Scientist: The starting design is a helical minibinder of 77 residues, and its target is a GreA/GreB C-terminal domain-containing protein from Bacillales.

Target: MNHSLTYYPLRKSLIKQLIFIEENMVELLDLYVSSTFVHDRDFNFFKRYIAEVEEFLSGSENSTYPSLSKVFIGSQVALLYKEDNYVEHFTICFPEKSDPARGYISFLSPVGRQLLLHSLNEEIVLLTPGGETRVVIKKIEFKDYR

Starting design: MSYKKEADLLEKAGFSKRDIEEVIKGMISGSPEMLELLEKLFKVLRKYDSSSSSKEKSELKKEIIKIKKELEKLRKR

How does the binder sit?

Colleague: Its S2 and Y3 lie against the target's strands around Y81. In its second helix, I28 packs on the target's F90, I105 and V111. Its M27, L35, L38 and F42 gather around P129 in a target loop. All structures and binding effects here are computed, with none measured.

Scientist: What happens with I28V and L35I? Besides packing, I28 makes a backbone hydrogen bond to the target's V111, while L35 touches the target's P110 and P129.

Colleague: Predicted binding is greatly reduced, and no reliable pose emerges. Valine is shorter and isoleucine branches closer to the backbone, so either could spoil the fit despite staying hydrophobic.

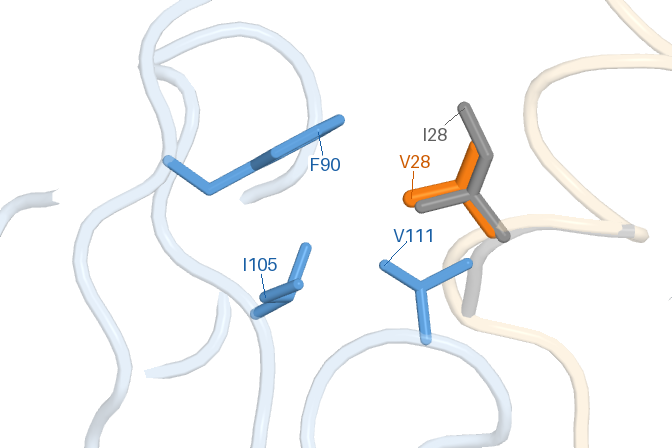
I28V overlaid on the earlier pose by target F90, I105 and V111, with the old side chain gray, the new one orange and target residues blue. Throughout, dashed lines are the polar contacts of just the one model drawn; a bond that most other predictions lack is treated as absent in the text.

Scientist: And K4L, L35M and E36H? K4 rests on the target's D84, L35 on those two prolines, and E36 has no lasting contact.

Colleague: Predicted binding is essentially unchanged, so the starting design remains the current lead. L4 adds the target's E83, M35 adds its F37, and H36 stays free. The binder's Y3 gains a hydrogen bond to target Y81, but K5 loses its salt bridge to target E83 and S2 leaves target Y86. Gains and losses may cancel.

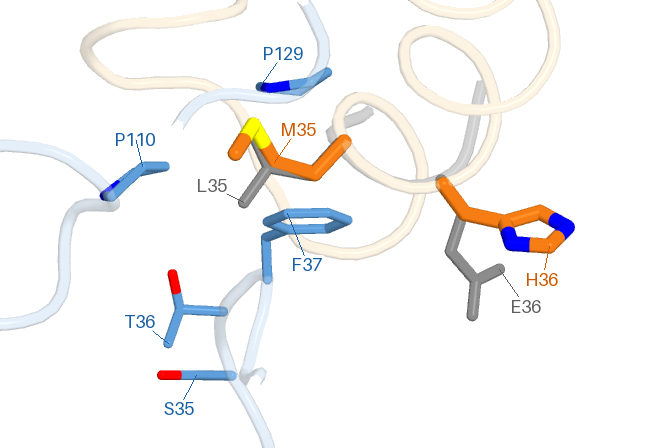
L35M and E36H with target F37, P110 and P129.

Scientist: What about M27Y with S29P? M27 lies on the target's P129, and S29 grazes its P100, I105, S109 and P110.

Colleague: The pair is predicted to be very damaging, leaving the placement uncertain. Proline could distort the helix beside the binder's I28, or tyrosine could crowd the target loop.

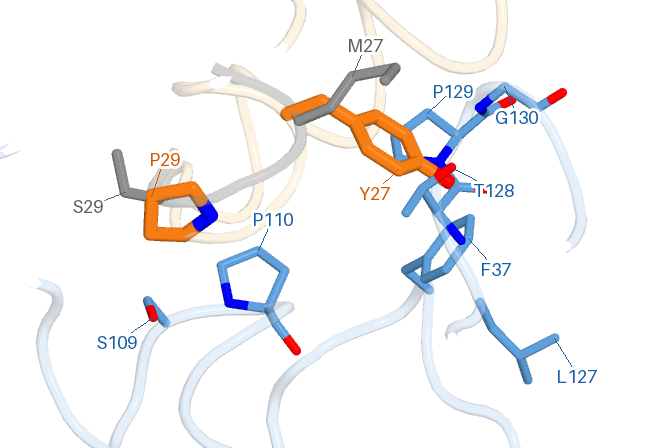
M27Y and S29P overlaid on the earlier pose near target P110 and P129.

Scientist: The binder's R46 only brushes the target's P129 and G130. How does R46N fare?

Colleague: Predicted affinity decreases sharply, with no dependable pose. Such light contact hardly explains that, though asparagine may be too short to reach the loop and is less favorable in a helix.

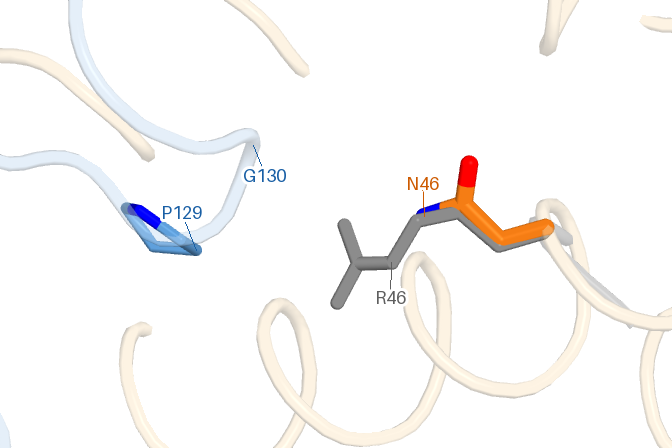
R46N overlaid on the earlier pose beside target P129 and G130.

Scientist: Take E6R and F42R. Both original residues touch the target's G130, and F42 also covers its P129.

Colleague: This design is predicted to bind much more weakly and has no trustworthy placement. Trading an aromatic ring for a charge plausibly disrupts the packing, but the charge reversal at binder position 6 could also contribute.

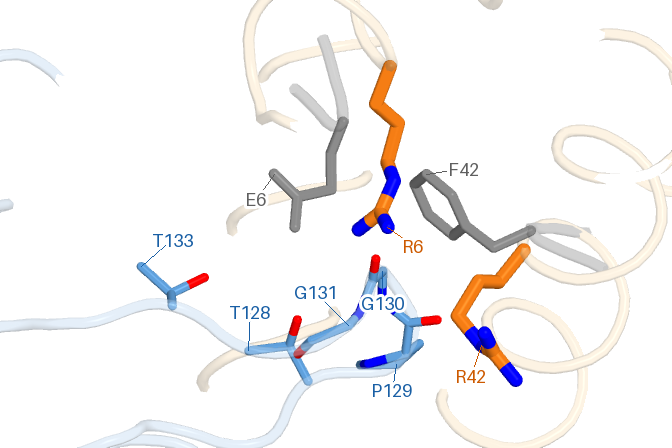
F42R and E6R overlaid on the earlier pose around target T128, P129 and G130.

Scientist: Suppose we combine S2T, L35M and F42Q. S2 touches the target's Y81 and Y86 and hydrogen-bonds to its E88. The other two flank its P129.

Colleague: Predicted binding is reduced, and the pose is unresolved. Since M35 appears in an earlier neutral combination, suspicion falls more on the threonine or the loss of the ring.

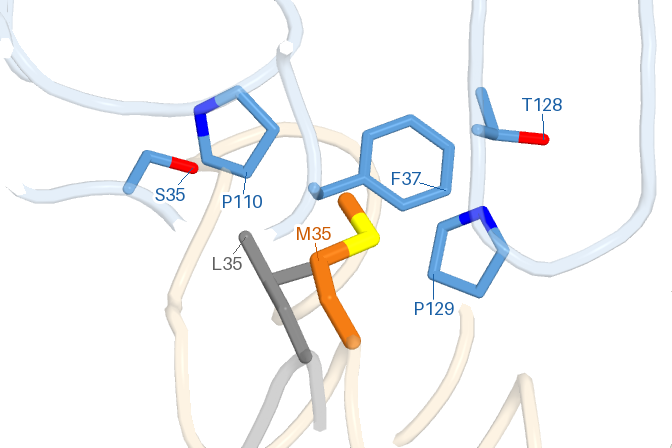
L35M overlaid on the earlier pose near target F37, P110 and P129.

Scientist: What does Y3F do? The tyrosine packs against the target's Y81, T128 and T133.

Colleague: Predicted affinity increases, making this the current lead. F3 keeps all three contacts and adds a backbone hydrogen bond to the target's D84. The site probably suits a ring with no hydroxyl to accommodate.

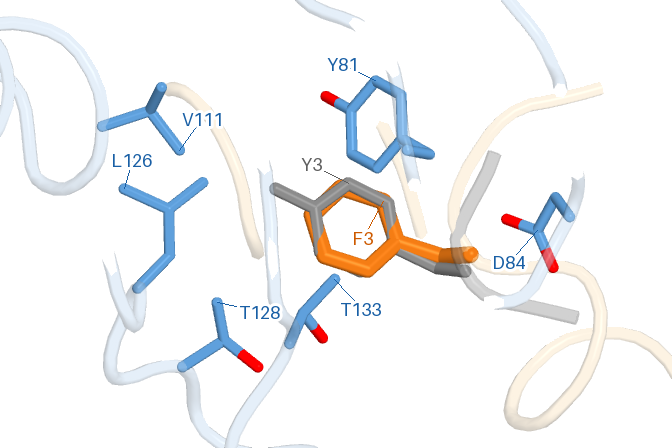
Y3F among target Y81, D84, T128 and T133.

Scientist: On that background, consider M1Y, E6P and G30I. M1 skims the target's D84 and Y86, E6 meets its G130, and G30 just reaches its P110.

Colleague: The modelled interface deteriorates severely, with no convincing pose. Proline may disturb the binder's first helix, and isoleucine may not fit a turn occupied by glycine. Their effects cannot be separated from the tyrosine's.

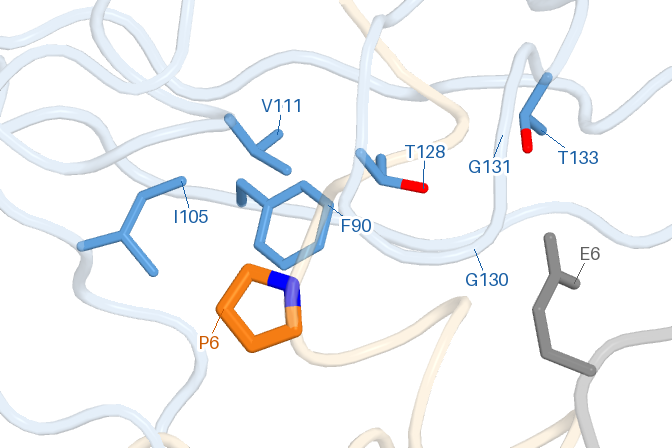
E6P overlaid on the earlier pose near target T128, G130 and T133.

Scientist: How about F3I and M27Y? F3 sits among the target's Y81, T128 and T133, with M27 on its P129.

Colleague: Predicted binding is strongly reduced, and the arrangement is uncertain. Both designs containing Y27 fare poorly, but isoleucine could also be a poor substitute for the flat ring.

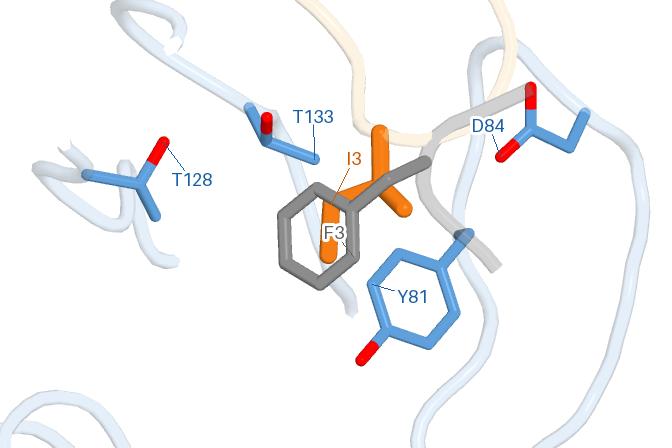
F3I overlaid on the earlier pose by target Y81, T128 and T133.

Scientist: And F3A, I28L and E39D? F3 and I28 each pack on three target residues, and E39 leans on the target's F37.

Colleague: Together they are predicted to be highly damaging, and no pose is credible. Alanine removes the ring, leucine changes the branching and aspartate shortens the reach, so packing could suffer at three places.

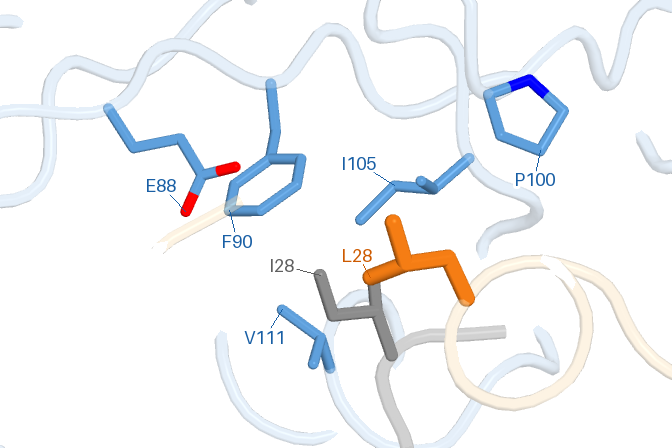
I28L with target F90, I105 and V111.

Scientist: What of E21K, E39K and R46Y? E21 makes no persistent contact and E39 touches the target's F37. In the current lead, R46 hydrogen-bonds to the backbone of target G130.

Colleague: The modelled interface improves, and all three carry forward. Y46 keeps that bond, K21 stays free, and K39 only grazes the target's F37 and P129. The binder's K5 loses its salt bridge. These contacts don't explain the gain, although added positive charge might suit the target's acidic residues.

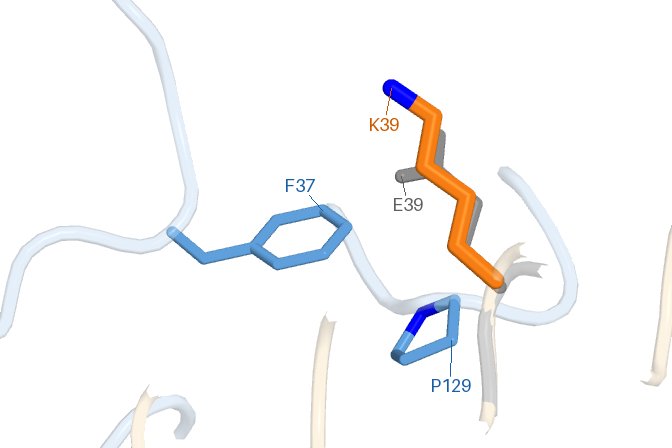
E39K beside target F37 and P129.

Scientist: What does S2T do alone? The serine still touches the target's Y81 and Y86 and bonds to its E88.

Colleague: It is predicted to bind more weakly than the current lead. T2 touches all three but lacks the hydrogen bond. Its extra methyl group may sit awkwardly against these strands.

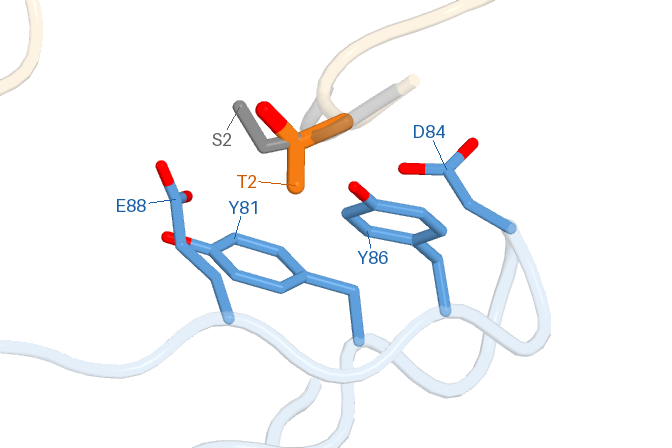
S2T with target Y81, Y86 and E88.

Scientist: And S2T together with S29Y, where S29 lightly touches the target's P100, S109 and P110?

Colleague: Predicted affinity decreases steeply. T2 does bond to the target's E88 here, and Y29 packs on its P100 and I105. However, the binder's I28 loses I105 and the backbone bond to target V111. The larger penalty suggests tyrosine displaces its neighbor.

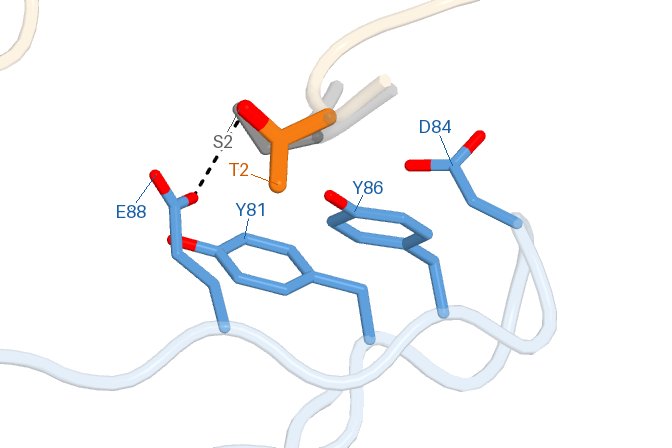
S2T in this combination, beside target Y81, Y86 and E88.

Scientist: Take M27G, L35A and L38I. All three original residues meet the target's P129, and L35 also contacts its F37 and P110.

Colleague: The set is predicted to be severely damaging, without a reliable pose. Glycine and alanine probably strip away much of the hydrophobic cradle for P129, and glycine may loosen the helix.

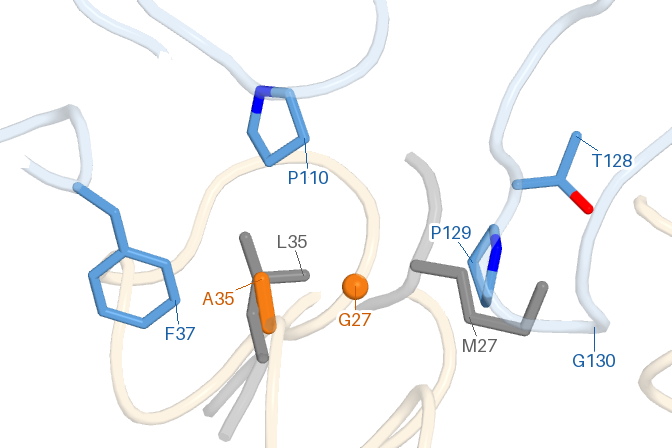
M27G and L35A overlaid on the earlier pose near target F37, P110 and P129.

Scientist: What about M27I, S29Y and L38I? Again, M27 and L38 rest on the target's P129, while S29 skims the area around its P100.

Colleague: Predicted binding is greatly reduced. I27 keeps P129, but I38 loses steady contact. Y29 reaches the target's D99, P100 and I105, and the binder's E6 gains hydrogen bonds to target T128 and G130. Meanwhile, F3 loses target Y81 and T133, and K25 loses target P100. The binder seems to shift, sacrificing more useful packing than it gains.

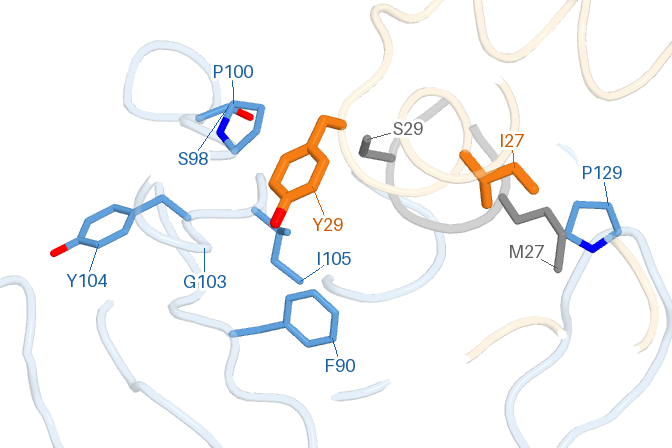
S29Y and M27I with target P100, I105 and P129.

Scientist: How do S2A and E6Q fare? S2 has its two target tyrosines and the bond to target E88, and E6 lies against target G130.

Colleague: The pair is predicted to be advantageous and becomes the current lead. A2 keeps both tyrosine contacts without the bond, so small size may matter more there than a hydroxyl. Q6 gains a hydrogen bond to the G130 backbone, plausibly because its amide can donate one. Neither replacement can take sole credit.

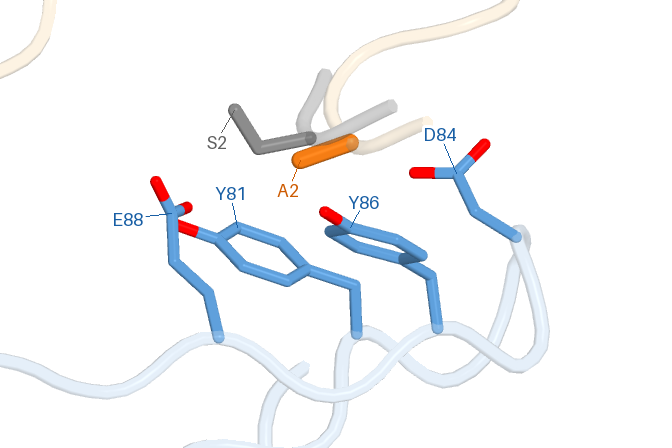
S2A beside target Y81, Y86 and E88.

Scientist: Which design is best overall?

Colleague: That one, carrying S2A, Y3F, E6Q, E21K, E39K and R46Y. It is predicted to bind far more tightly than the start, with a confidently modelled interface.

Final design: MAFKKQADLLEKAGFSKRDIKEVIKGMISGSPEMLELLKKLFKVLYKYDSSSSSKEKSELKKEIIKIKKELEKLRKR

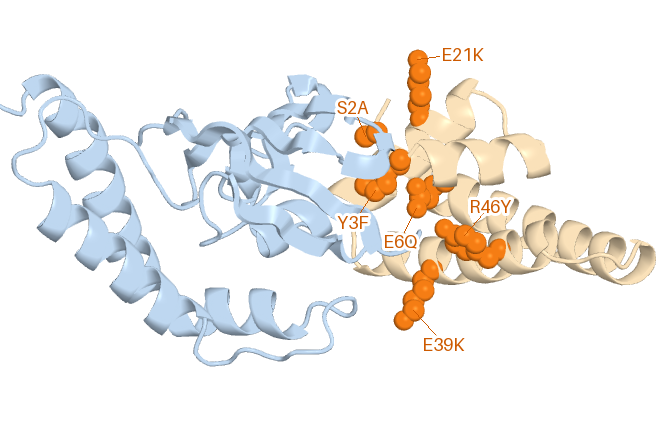
The final complex, with the target pale blue, the binder pale orange and the changed side chains as orange spheres.

Scientist: So what does this target want from a binder?

Colleague: The predictions favor a small residue at binder position 2 and phenylalanine at 3, against the target's strands. They favor keeping I28 on the target's F90, I105 and V111, with its backbone bond intact. Around target P129, they favor the binder's hydrophobic M27, L35, L38 and F42, with methionine apparently tolerated at 35. At binder positions 6 and 46, they favor side chains able to hydrogen-bond to the target's G130 backbone, such as glutamine and tyrosine.

They disfavor threonine at binder position 2, asparagine at 46 and tyrosine at 29. With less certainty, because those replacements come in groups, they also argue against prolines in the helices and against shrinking, reshaping or charging the hydrophobic residues that carry the interface.